# Side-chain substitutions in a minibinder against a DUF637 protein

The starting design is a 94-residue minibinder directed at a DUF637 domain-containing protein, represented here by what may be a single domain.

Target sequence: MTKCYATGDFKKYFKENMDELGLPFPTSLFDTYNTAIATATTLVSALKTLGKGATMAELIGATTGLELLAVAASIGAAAYTGAVIGSIAVASGRSLGCGARISDLFVFAEQNNLQFEGLSTFYRLNPQILDTNLIFRKSFAARARIV

Starting binder sequence: DDYDFDYSEENFEILLLTAESLFEAIEEEDYDFDGDDGDSAEENAKLYRRLRFLYRMLRRFVRRLGGRISRRQRRRARRLARLFRRYIRRFLRR

The binder's first helix runs along target residues Leu125, Asn126, Phe136, Ser139 and Arg143. Its N-terminal loop lies against the target's Thr121 and Arg124, while its second helix reaches Gln128, Asp131, Leu134 and Ile135.

All structures and binding effects described here, however plausible, are computed rather than measured. Each trial alters the parent, the leading design at that point.

## Phe5→Asp

Predicted affinity falls with Phe5→Asp in the binder's N-terminal loop. The ring rests against target Thr121, Arg124 and Leu125, whereas the variant cannot be placed reliably. A short carboxylate is probably a poor replacement for that broad nonpolar surface, even near an arginine.

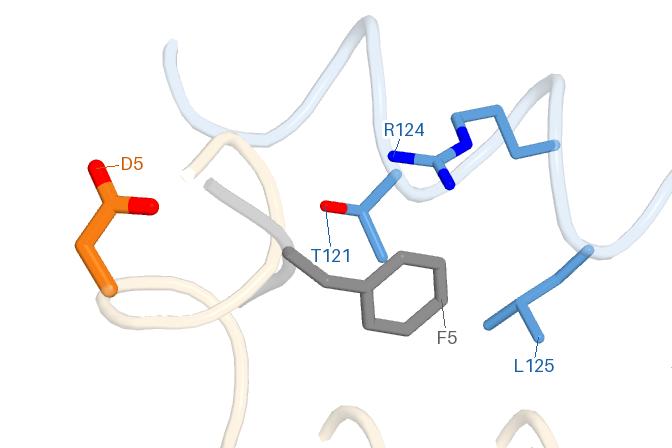
Phe5→Asp overlaid on the parent's pose beside Thr121, Arg124 and Leu125, with the old side chain gray, the new one orange and target residues blue. Each close-up shows one of several predicted models, with close polar atoms joined by dashes; the text follows the consensus of the predictions, so the two can differ.

## Ile14→Ala

Ile14→Ala, in the first helix, is predicted to be harmful. Isoleucine lies against target Leu125 and Arg143; with alanine, the binding mode becomes uncertain. A methyl group may be too short to reach them.

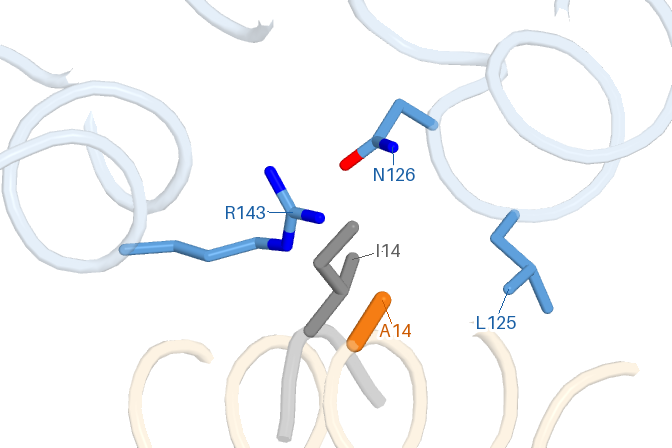
Ile14→Ala with target Leu125, Asn126 and Arg143.

## Ile26→Thr and Glu29→Trp

Together, Ile26→Thr and Glu29→Trp have a negative predicted effect. Both original residues touch target Phe136 from the end of the first helix, and the variant finds no dependable placement. Added polarity at 26 or added bulk at 29 could be responsible.

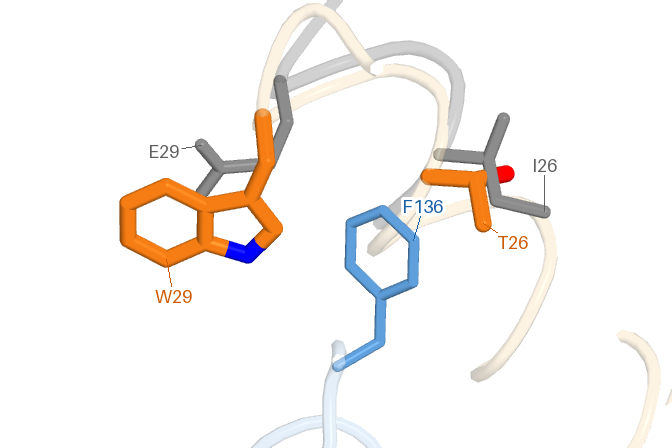
Ile26→Thr and Glu29→Trp overlaid on the parent's pose near target Phe136.

## Ile14→Glu

With Ile14→Glu, predicted affinity rises sharply. Glutamate keeps the contacts with target Leu125 and Arg143, reaches Phe122, and adds a hydrogen bond to Asn126 and a salt bridge to Arg143. Nearby, binder Ser21 settles against Arg143, although binder Glu10 loses its packing against target Lys52.

The site seems to suit both parts of glutamate: methylenes for the nonpolar surface and a carboxylate for the polar groups beside it. This variant becomes the parent.

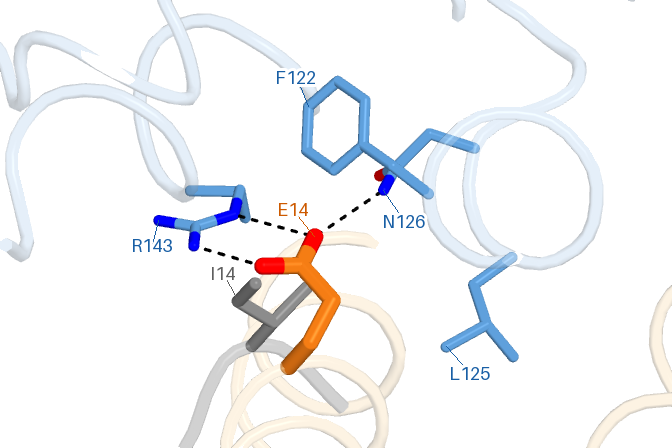
Ile14→Glu with target Phe122, Leu125, Asn126 and Arg143.

## Glu29→Tyr

Glu29→Tyr is predicted to be very harmful. In this parent, glutamate touches target Phe136 and forms a salt bridge with Lys138; tyrosine keeps only the Phe136 contact. Binder Leu17 also loses target Ile146, and binder Lys46 its bridge to Asp131. The missing charge may contribute, but the disturbance extends beyond one site.

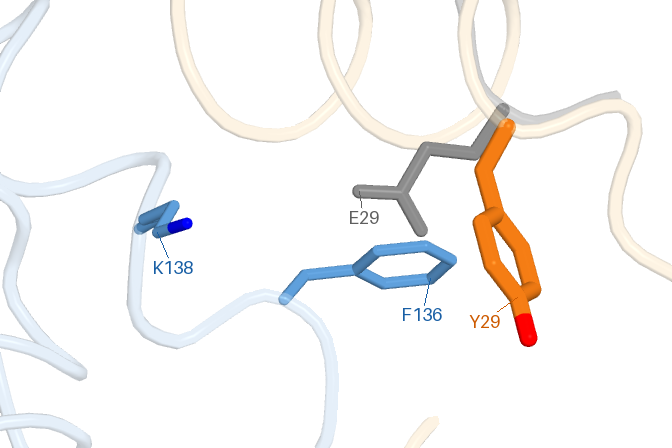
Glu29→Tyr with target Phe136 and Lys138.

## Ser21→Gln and Glu29→Ile

Predicted affinity falls steeply when Ser21→Gln is combined with Glu29→Ile, and no credible complex emerges. In the parent, Ser21 fits against target Ser139 and Arg143, hydrogen-bonding to the latter's backbone. Glutamine may be too long for that space, while isoleucine cannot supply Glu29's bridge to Lys138. Either could account for the loss.

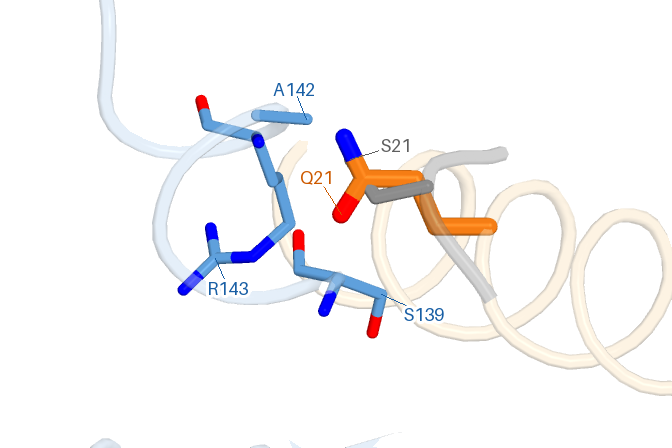
Ser21→Gln with target Ser139, Ala142 and Arg143.

## Leu17→Asp and Arg50→Tyr

The predicted effect of Leu17→Asp with Arg50→Tyr is strongly negative. Leu17 lies against target Arg143 and Ile146, whereas aspartate only grazes Arg143. In the second helix, tyrosine preserves Arg50's hydrogen bond to target Gln128 but trades packing against Pro127 and Gln128 for Leu134. Lost nonpolar contact at 17 is a plausible cause, though the substitutions are not tested separately.

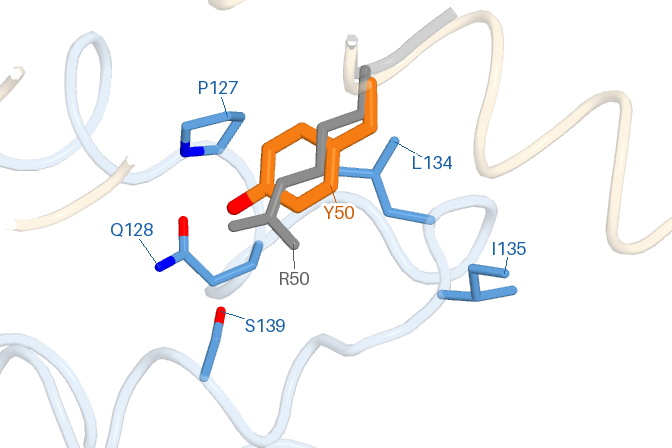
Arg50→Tyr, with the old binder overlaid on the new pose, near target Pro127, Gln128, Leu134, Ile135 and Ser139.

## Tyr3→Glu and Lys46→Leu

Tyr3→Glu and Lys46→Leu are jointly predicted to be helpful. In the N-terminal loop, Tyr3 only brushes target Arg124 and Glu3 has no lasting target contact, but binder Asp4 gains a salt bridge to Arg124. In the second helix, Leu46 meets target Asn133, giving up lysine's contact with Leu134 and bridge to Asp131. Binder Ala25 loses target Phe136, and binder Arg50 loses Pro127.

A more acidic loop may suit Arg124, but neither substitution can be credited alone. Both are carried forward in the new parent.

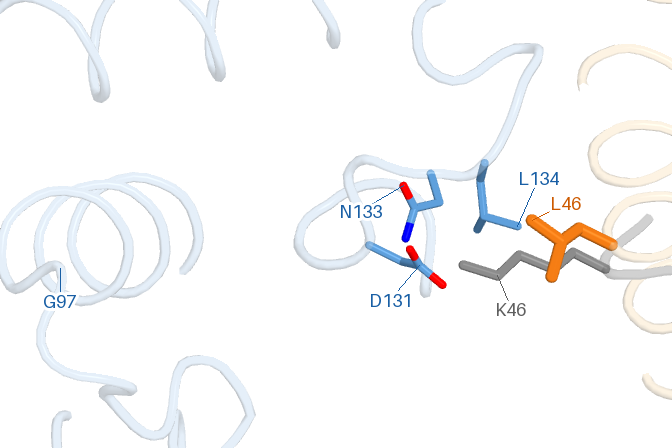
Lys46→Leu with target Gly97, Asp131, Asn133 and Leu134.

## Glu14→Leu and Thr18→Ile

Pairing Glu14→Leu with Thr18→Ile makes predicted affinity fall sharply and leaves the binder's placement unresolved. Both original side chains hydrogen-bond to target Asn126, and Glu14 also pairs with Arg143. Hydrocarbon side chains can do neither, so these target groups probably lose their polar partners.

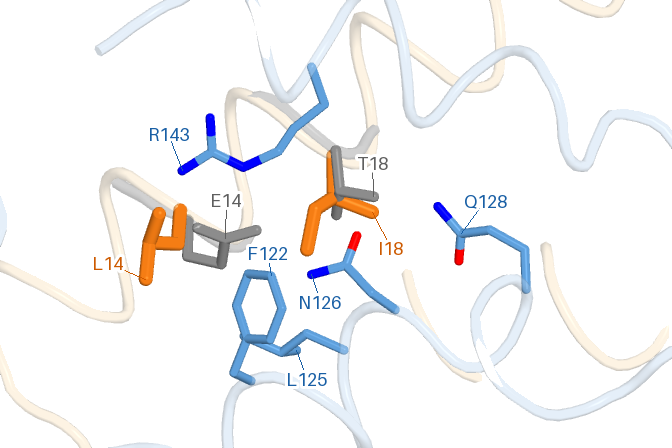
Glu14→Leu and Thr18→Ile overlaid on the parent's pose near target Phe122, Leu125, Asn126, Gln128 and Arg143.

## Glu29→Met

On its own, Glu29→Met has a large negative predicted effect. Methionine touches target Phe136 just as glutamate does, and this parent shows no Lys138 bridge to lose. The contacts do not explain the result.

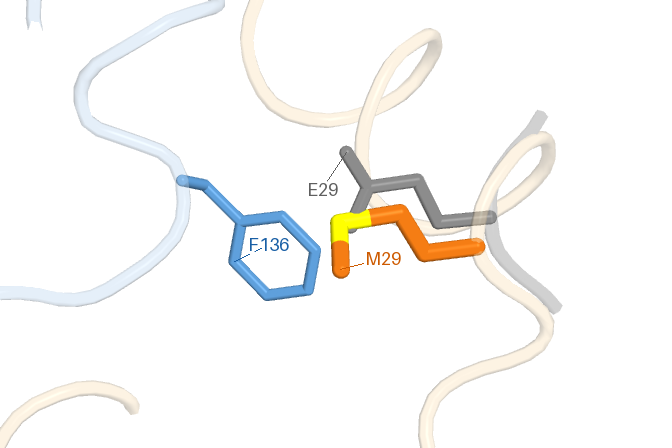
Glu29→Met beside target Phe136.

## Glu29→Leu and Tyr31→Trp

Glu29→Leu with Tyr31→Trp is predicted to do considerable harm. Glu29 adjoins target Phe136, while Tyr31, in the loop after the first helix, covers Ile135 and Phe136. The variant has no trustworthy binding mode. The larger indole may fit poorly, but replacing Glu29 could be enough, as the methionine trial suggests.

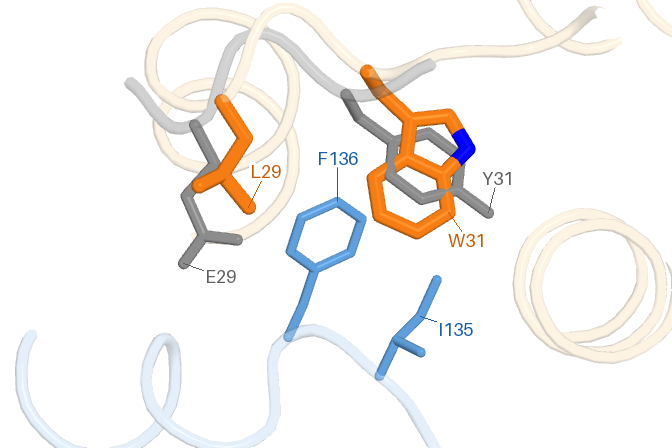
Glu29→Leu and Tyr31→Trp with target Ile135 and Phe136.

## Leu22→Ile

Predicted affinity falls a long way with Leu22→Ile in the first helix. Leucine reaches target Phe136, but its isomer merely skims Ser139. Binder Ala25 regains Phe136, yet binder Ser21 loses its packing and hydrogen bond with Arg143, and binder Glu10 its salt bridge to Lys52. Branching closer to the backbone may change how the helix seats.

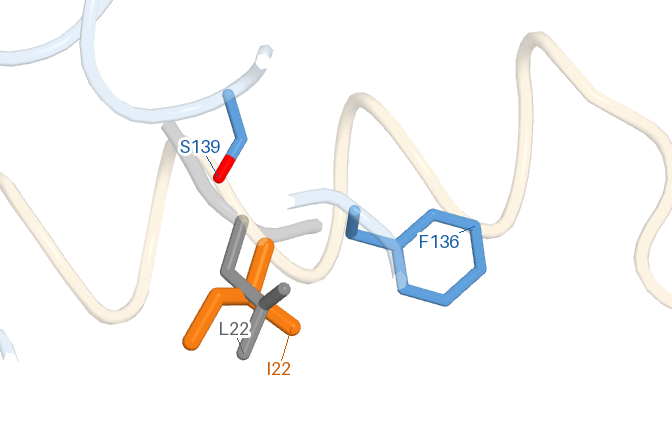
Leu22→Ile with target Phe136 and Ser139.

## Glu14→Gln and Leu46→Met

For Glu14→Gln with Leu46→Met, the predicted effect is strongly negative, and the arrangement of the complex is uncertain. Glutamine resembles glutamate in shape and can hydrogen-bond, but cannot form the salt bridge to target Arg143. That loss is a likely factor, although altering Leu46's contact with target Asn133 may also matter.

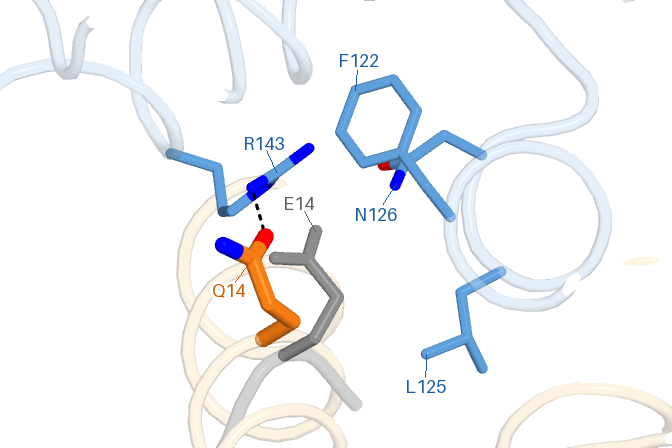
Glu14→Gln with target Phe122, Leu125, Asn126 and Arg143.

## Phe5→Gln and Glu14→Gln

Combining Phe5→Gln and Glu14→Gln is predicted to be very harmful. The pair removes both the ring lying against target Thr121, Arg124 and Leu125 and the charge facing Arg143, and no convincing placement remains. Both losses fit earlier trials, but their shares cannot be separated.

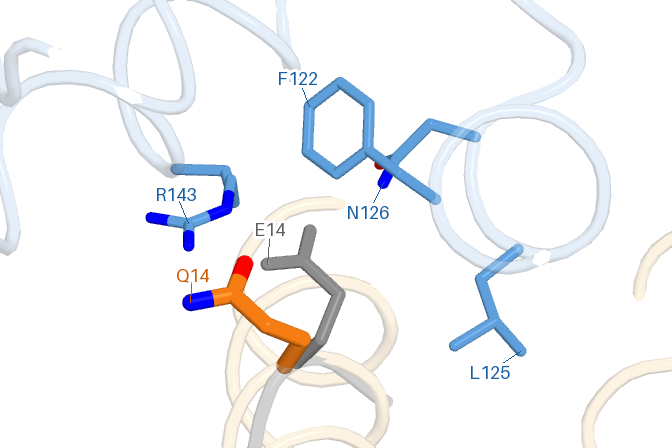
Glu14→Gln overlaid on the parent's pose near target Phe122, Leu125, Asn126 and Arg143.

## Glu14→Val

Glu14→Val brings a large fall in predicted affinity. Valine still touches target Leu125 and Arg143 but lacks the Phe122 contact, the Asn126 hydrogen bond and the salt bridge. Binder Ser21 loses its packing against Arg143, and binder Ala25 exchanges Ser139 for Phe136. This single substitution suggests that nonpolar contact alone cannot match glutamate's reach and charge.

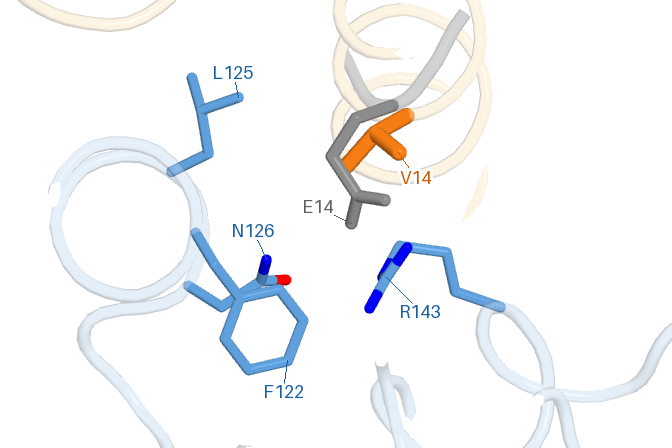
Glu14→Val with target Phe122, Leu125, Asn126 and Arg143.

## The final design

The best design overall, from trial 8, carries Tyr3→Glu, Ile14→Glu and Lys46→Leu. Its interface is modelled with confidence, and its predicted affinity is far above the starting design's.

Final binder sequence: DDEDFDYSEENFEELLLTAESLFEAIEEEDYDFDGDDGDSAEENALLYRRLRFLYRMLRRFVRRLGGRISRRQRRRARRLARLFRRYIRRFLRR

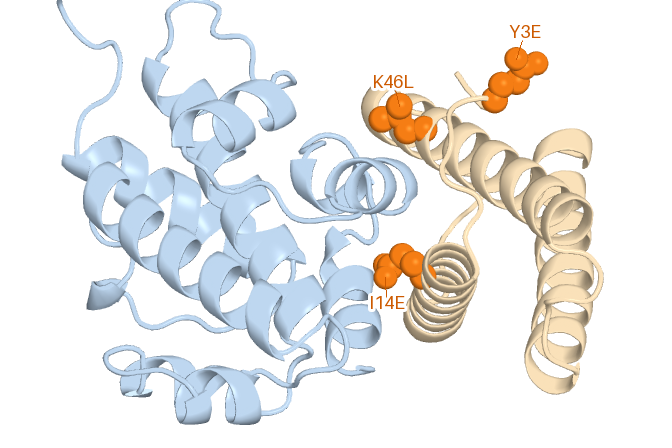
The whole final complex, with the target pale blue, the binder pale orange and side chains that differ from the start as orange spheres.

## What the target wants from a binder

Most clearly, the predictions favor glutamate at binder position 14, lying against target Phe122 and Leu125 while bonding to Asn126 and Arg143. They also favor nonpolar support from Phe5 near target Leu125 and from Leu22 against Phe136, and retaining Glu29, for reasons the contacts only partly reveal.

Evidence from paired substitutions is less direct. It supports a nonpolar Leu17, a hydrogen-bonding Thr18, a small polar Ser21 and an Arg50 reaching target Gln128, with Ile26 and Tyr31 around Phe136. Glu3 and Leu46 are favored as a pair.

The predictions argue against shortening or neutralizing Glu14, replacing Phe5 with a polar residue, moving the branch point of Leu22, and putting hydrophobic or aromatic side chains at 29. Charge appears useful where it adds a well-placed bond and preserves the packing around it.